Mutating an antibody against the exodeoxyribonuclease 7 small subunit

The target is the exodeoxyribonuclease 7 small subunit of Rickettsia africae.

Target sequence (residues written without a prefix): MTNTKTLEANISFEEALKELEEIVKKIDKGQESLETAVNSFERGILLKNHCEKKLKEARLKIEKITKLADSTVVLEEMEV

Starting Fv (heavy chain H: and light chain L:, each numbered sequentially): VH: EVQLVQSGAEVKKPGESLKISCKGSGYDSTYYLIGWVRQMPGKGLEWMGMIVMDLSVTRYSPSFQGQVTISADKSITTAYLQWSSLKASDTAMYYCARLTSGSSGDPNNPWGQGTLVTVSS VL: DIVMTQTPLSSPVTLGQPASISCRSSQSLVEKDGTQLLSWLQQRPGQPPRLLIYKATNRASGVPDRFSGSGAGTDFTLKISRVEAEDVGVYYCMQSKKLSLTFGGGTKVEIK

This is the structural model for those sequences.
Amino acid sequence: MTNTKTLEANISFEEALKELEEIVKKIDKGQESLETAVNSFERGILLKNHCEKKLKEARLKIEKITKLADSTVVLEEMEV
Amino acid sequence: EVQLVQSGAEVKKPGESLKISCKGSGYDSTYYLIGWVRQMPGKGLEWMGMIVMDLSVTRYSPSFQGQVTISADKSITTAYLQWSSLKASDTAMYYCARLTSGSSGDPNNPWGQGTLVTVSS
Amino acid sequence: DIVMTQTPLSSPVTLGQPASISCRSSQSLVEKDGTQLLSWLQQRPGQPPRLLIYKATNRASGVPDRFSGSGAGTDFTLKISRVEAEDVGVYYCMQSKKLSLTFGGGTKVEIK
């Protein structure tokens, strides 16, 4: 839908995880209507997918650094 | 064409465990929220709780908190309702449903066909 | 939890005559936008429930226009203008104002 790609591009992992935690707390409290909560569920799924994407990207970056180190070449871009 | 298909009827003795299932078919983007409803013989409908499958978040009705476990396996689009120790008072029909979509008037607002659980000595 | 009180418990009706079912909630079911978060379900004998009416007045897809919902706040009504044989079953109101969903006790509609 119109908000999926924009959300993923504009939000940091830390911001997304914080918002996801807040959504889960809200669901646990159960104070909102079902109709309002559906938007929160949908957004929670988008946030979860974004967090998983960021984790996958970080894992792949670490794996590239490990392969470069095994080839006895340490690249300066690995300097973090 | 959206369907929820439940596991078959069960006859159990008090103290036994049981896990019944509710499998979604015919769609994937609308399976994220499944609710469970109990109907005791000759009685009305009771909300037991729900799961948001993609988030693995559950919410139980107060009457059922600690009495059952709701879970899911997203990879096979299946929700579960589970007892660790059945009682005779658990004898009932159990329905799963996508009641919580908020999109009332959806022609695919499915309920499962029901799973009859009979618990007797 | 929001208590849903449904009357009558049984509604025997002559074929072709109207039926009226009442549902009262212990709390207002009005959402911030004015929407009435009350649904009506039909359960035919031996079948799972199905949605008839949502947001108090809207018929679900495939529901005949002889079914109508009305009401606001805490008082709601389901009407069947001309009861047909296929309308035999139990009717439930359900509130979605809170995630702890609750149902009315049910009204059995039968042909006398």

Every structure and binding outcome here is a computed prediction, not a measurement.

Step 1. H:D54G removes a side chain that rests on I45, at a position whose backbone hydrogen-bonds to K48. The mutant is predicted to stick to the target about as well as the starting design, our first baseline. Glycine loses the I45 contact but keeps the backbone bond, which may be why the side chain is dispensable.

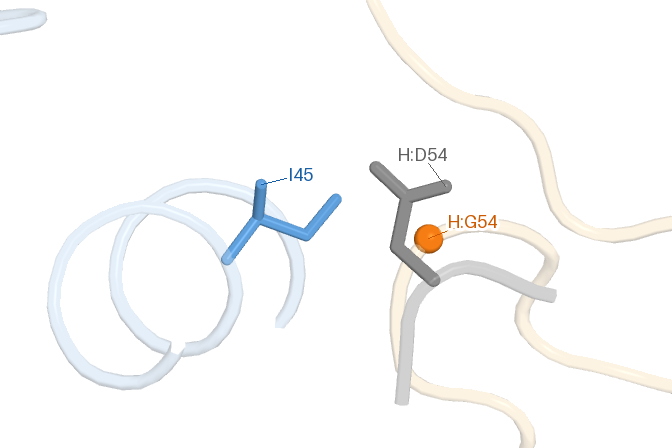
H:D54G beside I45, with the old side chain gray, the new one orange and target residues blue. Only one of the repeated predictions is pictured each time, with dashes for its possible hydrogen bonds; the discussion ignores those that don't recur across predictions.

Step 2. H:L99W enlarges a CDR-H3 leucine that only grazes L34. Grafting it onto the baseline loosens the predicted grip. Tryptophan does settle against L34, but H:D54 and H:L55 lose their hold on K48, suggesting that the bulk shifts the binder.

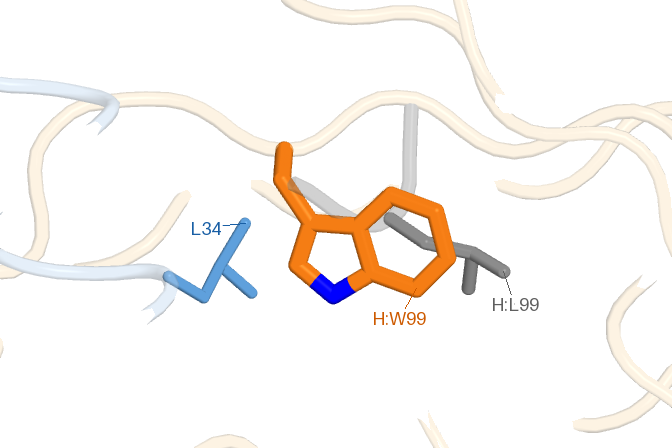
H:L99W beside L34.

Step 3. H:D54G returns with H:T100Q, where threonine brushes L34 and V38, and L:E31D, where glutamate hydrogen-bonds to S33 and T36. When you put these into the binder, predicted affinity holds. H:Q100 makes no lasting contact and L:D31 bonds only to S33, so the T36 bond seems expendable.

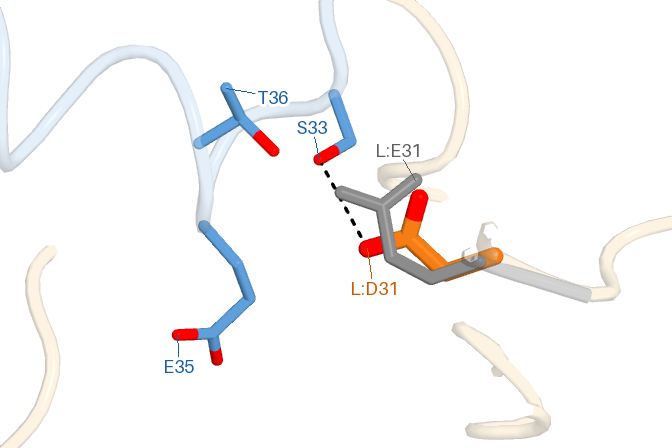
L:E31D with S33, E35 and T36.

Step 4. H:D54G and L:E31D now accompany H:T100E, replacing the same threonine near L34 and V38. With these, the design is expected to rank below the baseline as a binder. Both H:E100 and L:D31 lie close to E35. Only glutamate in place of glutamine separates this from step 3, which points to repulsion among crowded acids.

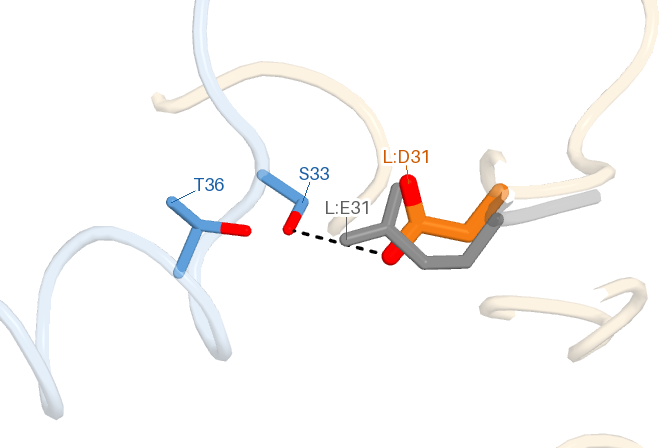
L:E31D with S33 and T36.

Step 5. H:L33N puts a polar amide in place of a CDR-H1 leucine lying against F41. Under this mutation, predicted binding is far worse. The binder can no longer be placed reliably, so its contacts are unknown, but F41 probably needs a nonpolar partner here.

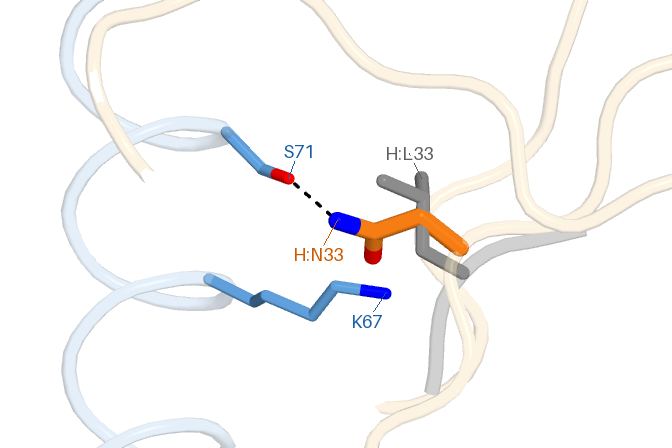
H:L33N with K67 and S71, the old binder overlaid on the new pose.

Step 6. H:M50F, H:D54L and H:R59W change CDR-H2 residues that touch F41, I45 and G30, respectively. Computed scoring places the trio far below the baseline. No dependable pose emerges. Two new rings may overcrowd the interface, though no single mutation can be blamed.

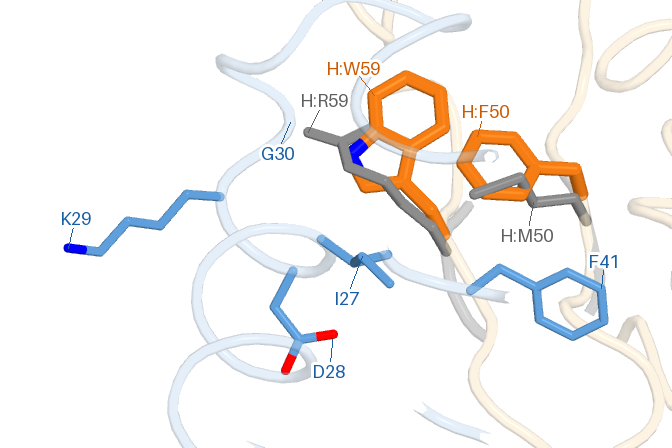
H:R59W and H:M50F with I27, D28, K29, G30 and F41.

Step 7. H:M50F, next to F41, is combined with H:Y32F, at a position without steady contact, and L:S96N, where serine leans on L34 and shares a backbone hydrogen bond with it. This binder is predicted to stick far worse than the baseline. Its placement is again uncertain. H:M50F, shared with step 6, is a suspect but has not been isolated.

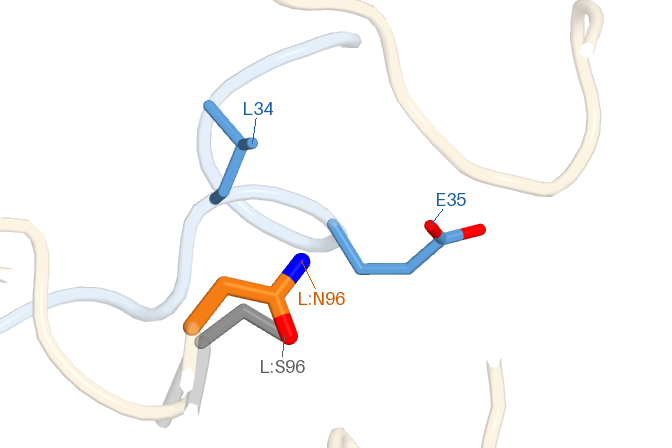
L:S96N with L34 and E35.

Step 8. H:T100E, near L34 and V38, joins L:K97R and L:K98Q, whose lysines hydrogen-bond to the backbones of S33 and Q31, respectively. Grafting them on leaves the modelled grip about unchanged. L:R97 keeps its bond, which runs between backbones, while L:Q98 loses the one to Q31. H:E100 merely skims V38, so its earlier cost may depend on L:E31D.

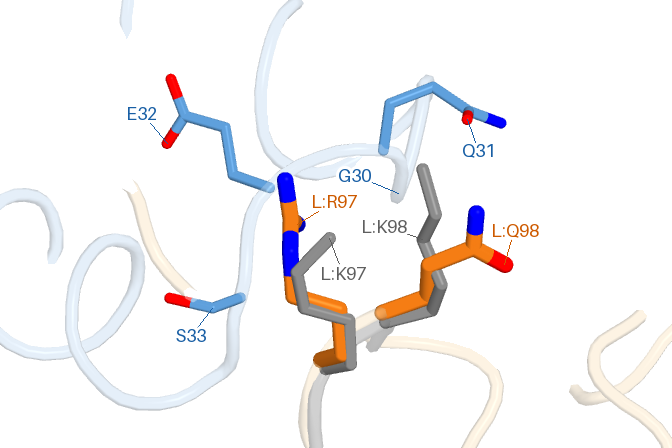
L:K98Q and L:K97R with G30 through S33.

Step 9. H:V52F enlarges a CDR-H2 valine that touches F41. When you put it into the binder, predicted affinity rises sharply, and this becomes the baseline. The ring reaches I27 and A37 as well as F41, and H:D54 and H:L55 also meet F41 as H:M50 lets go. Phenylalanine probably fills a hydrophobic space that valine leaves partly empty.

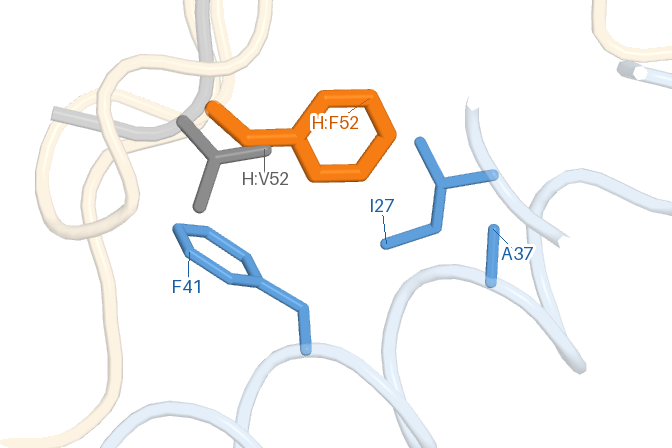
H:V52F with I27, A37 and F41.

Step 10. L:S96V changes the serine on L34, and L:K98N the lysine that contacts Q31 and bonds to its backbone. With both, the design is expected to rank above the baseline, and it takes over that role. L:V96 keeps the L34 packing and backbone bond, and L:N98 still touches Q31. L:E31 loses its hydrogen bonds, while L:D33 no longer sits near E35. Less repulsion or a greasier partner for L34 could explain the gain, but the two mutations cannot be separated.

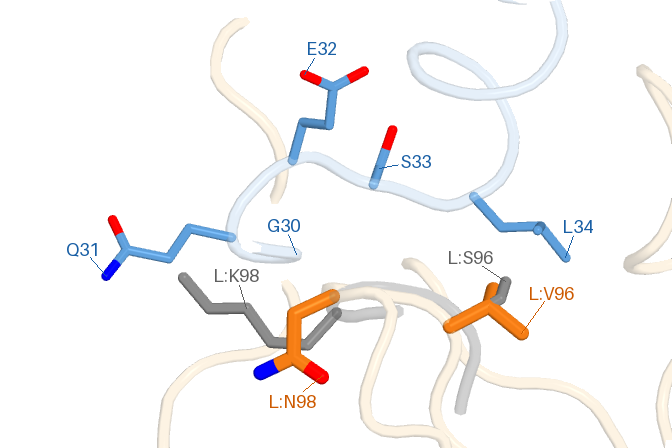
L:K98N and L:S96V with G30 through L34.

Step 11. H:D54G, L:K97R and L:N98Q alter, in turn, residues touching F41, I45 and K48, the S33 backbone, and Q31. Under these mutations, predicted binding is essentially unaffected. H:G54 and L:Q98 make only faint contact, but L:R97 adds a bond to the Q31 backbone and other heavy-chain residues cover I45, perhaps compensating.

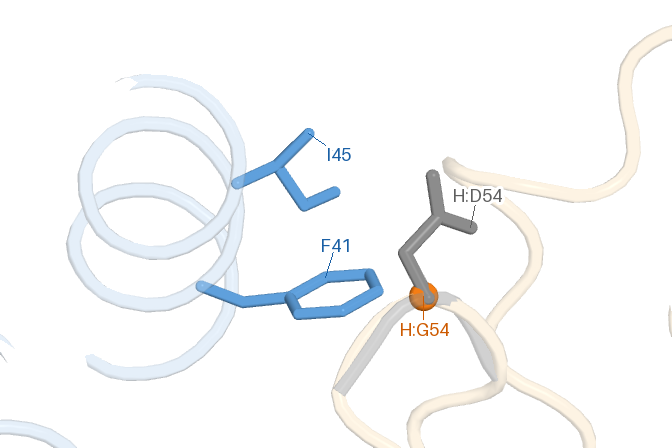
H:D54G with F41 and I45.

Step 12. H:G105K adds a long, charged side chain at a CDR-H3 position with no stable target contact. Computed scoring places it level with the baseline. Lysine finds no partner either, presumably because it lies outside the interface.

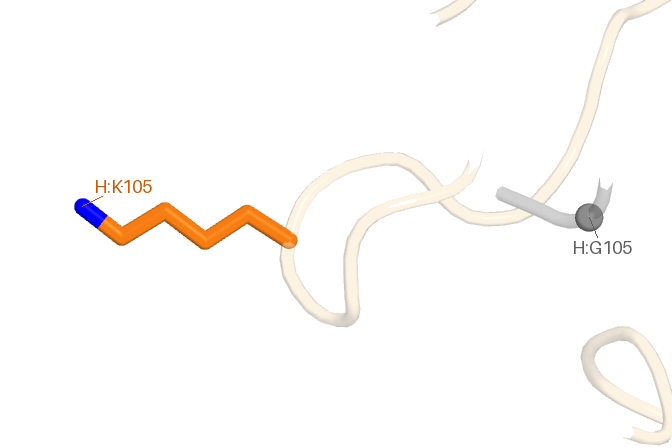
H:G105K, the old binder overlaid on the new pose, with no target residue near enough to draw.

Step 13. H:Y32I replaces a tyrosine that grazes F41, and L:K97R the lysine bonded to the S33 backbone. The binder bearing both is predicted to stick about as well as the baseline. Isoleucine stays marginal, and arginine again reaches the Q31 backbone, an extra bond that apparently adds little.

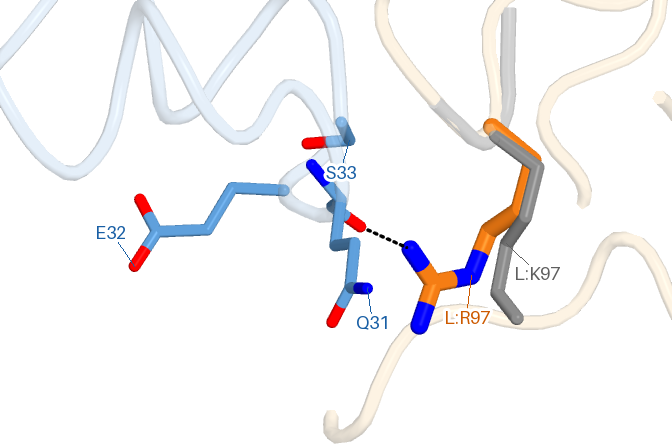
L:K97R with Q31, E32 and S33.

Step 14. H:D54G removes the side chain on F41 and I45, while H:T100E and L:S100T change residues that brush V38 and G30, respectively. Grafting them on leaves the predicted grip much the same. H:E100 now lies against L34 and V38, L:T100 stays peripheral, and H:G54, H:Y31 and H:L33 lose packing on F41. Gains and losses may cancel.

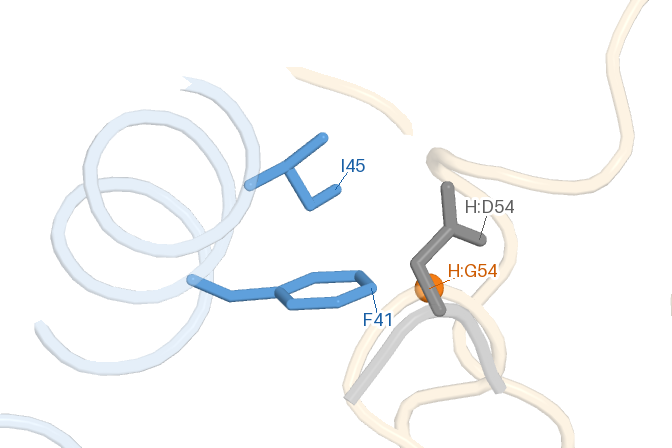
H:D54G with F41 and I45.

Step 15. L:E31D shortens a glutamate that now only skims S33, alongside L:K97R at the S33 backbone and L:N98Q at Q31. When you put these in, predicted affinity falls. L:D31 sits near E35, L:Q98 makes little contact, and H:D54 loses its K48 bond. Since the other two mutations are tolerated in step 11, repulsion between L:D31 and E35 is a plausible cause.

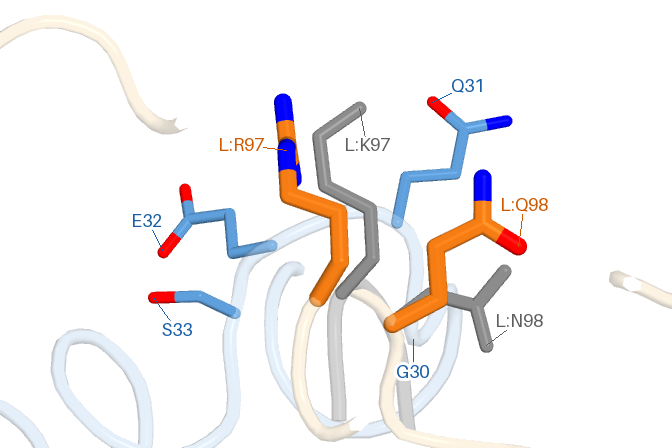
L:N98Q and L:K97R with G30 through S33.

Step 16. H:T30E changes a threonine at the fringe of E42 and I45, L:L37Y a leucine that hardly reaches S33, and L:K97R the lysine bonded to the S33 backbone. With these, the design is expected to rank slightly above the baseline, and all three are carried forward. L:Y37 lies against S33 and E35 and hydrogen-bonds to E35, while L:R97 keeps its backbone bond. The tyrosine may outweigh the placement of acidic H:E30 near E42, though its effect is not isolated.

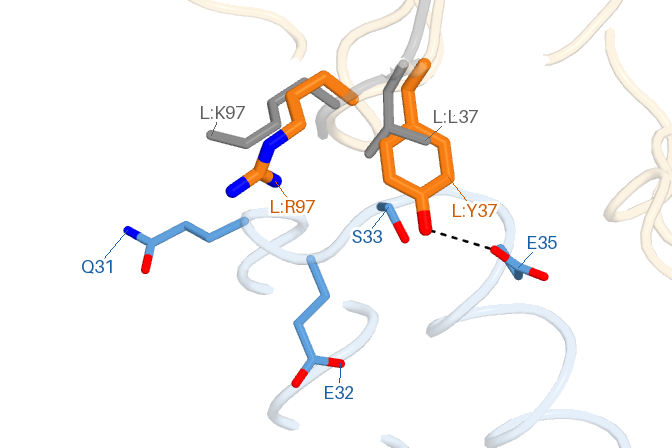
L:K97R and L:L37Y with Q31, E32, S33 and E35.

Step 17. L:V96S restores serine against L34, and L:N98Q lengthens the asparagine resting on Q31. Under this pair, predicted binding is worse. Serine keeps the L34 contacts and glutamine hydrogen-bonds to Q31, so the local contacts do not explain the drop. Farther away, H:L33 loses F41 and H:D54 its K48 bond.

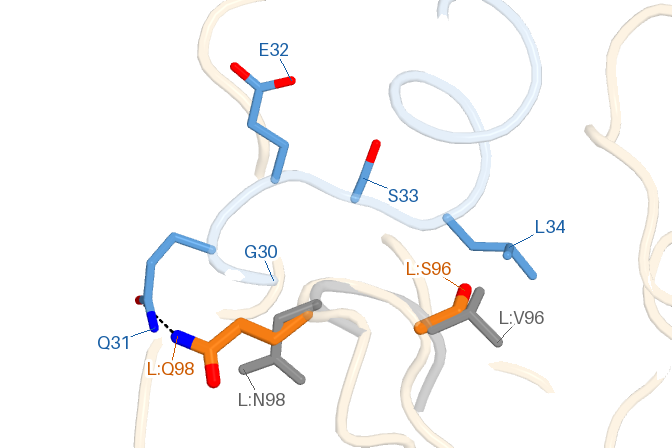
L:N98Q and L:V96S with G30 through L34.

Step 18. H:Y31R replaces a tyrosine spread over V38, F41 and E42, L:T35K a threonine that grazes E35, and L:V96T the valine on L34. Computed scoring places the set below the baseline. H:R31 and L:K35 form salt bridges with E42 and E35, respectively, and L:T96 keeps the L34 contacts. Packing on V38 and F41 is reduced, a loss the new charge pairs probably cannot repay.

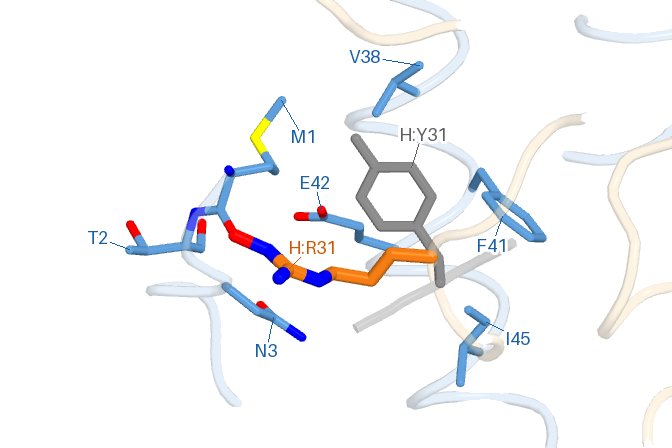
H:Y31R with M1, V38, F41, E42 and I45.

The best design comes from step 16 and is predicted to bind far better than the start. It carries H:T30E, H:V52F, L:L37Y, L:S96V, L:K97R and L:K98N.

Final sequence: VH: EVQLVQSGAEVKKPGESLKISCKGSGYDSEYYLIGWVRQMPGKGLEWMGMIFMDLSVTRYSPSFQGQVTISADKSITTAYLQWSSLKASDTAMYYCARLTSGSSGDPNNPWGQGTLVTVSS VL: DIVMTQTPLSSPVTLGQPASISCRSSQSLVEKDGTQYLSWLQQRPGQPPRLLIYKATNRASGVPDRFSGSGAGTDFTLKISRVEAEDVGVYYCMQVRNLSLTFGGGTKVEIK

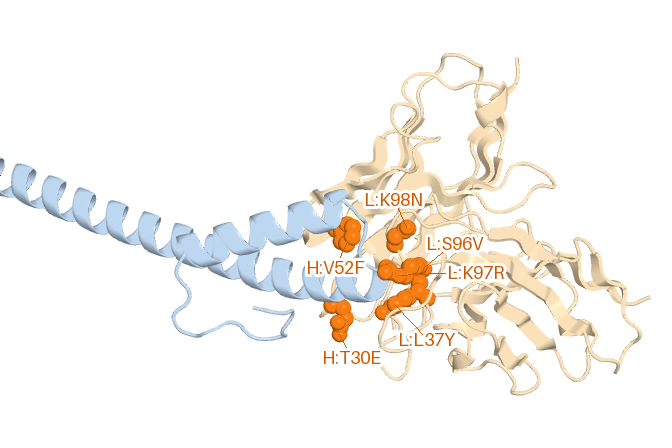
The final complex, with the target pale blue, the binder pale orange and side chains that differ from the start as orange spheres.

The predictions chiefly favor nonpolar cover over target I27, A37 and F41. That means an aromatic ring at H:F52, the clearest single gain, and a hydrophobic side chain at H:L33, with H:Y31, H:L55 and L:L99 completing the patch. CDR-L3 holds G30, S33 and L34 through backbone hydrogen bonds, and does best with nonpolar L:V96 paired with short, polar L:N98. Near E35, the favored design offers a neutral hydrogen-bond donor, L:Y37, and a positive charge, L:K55. H:D54 tolerates glycine, and lysine and arginine seem interchangeable at L:97.

The predictions argue against a polar replacement for H:L33, tryptophan in place of H:L99, acids crowded near E35 and, less certainly, phenylalanine in place of H:M50. They also suggest keeping the packing on V38 and F41 rather than trading it for salt bridges.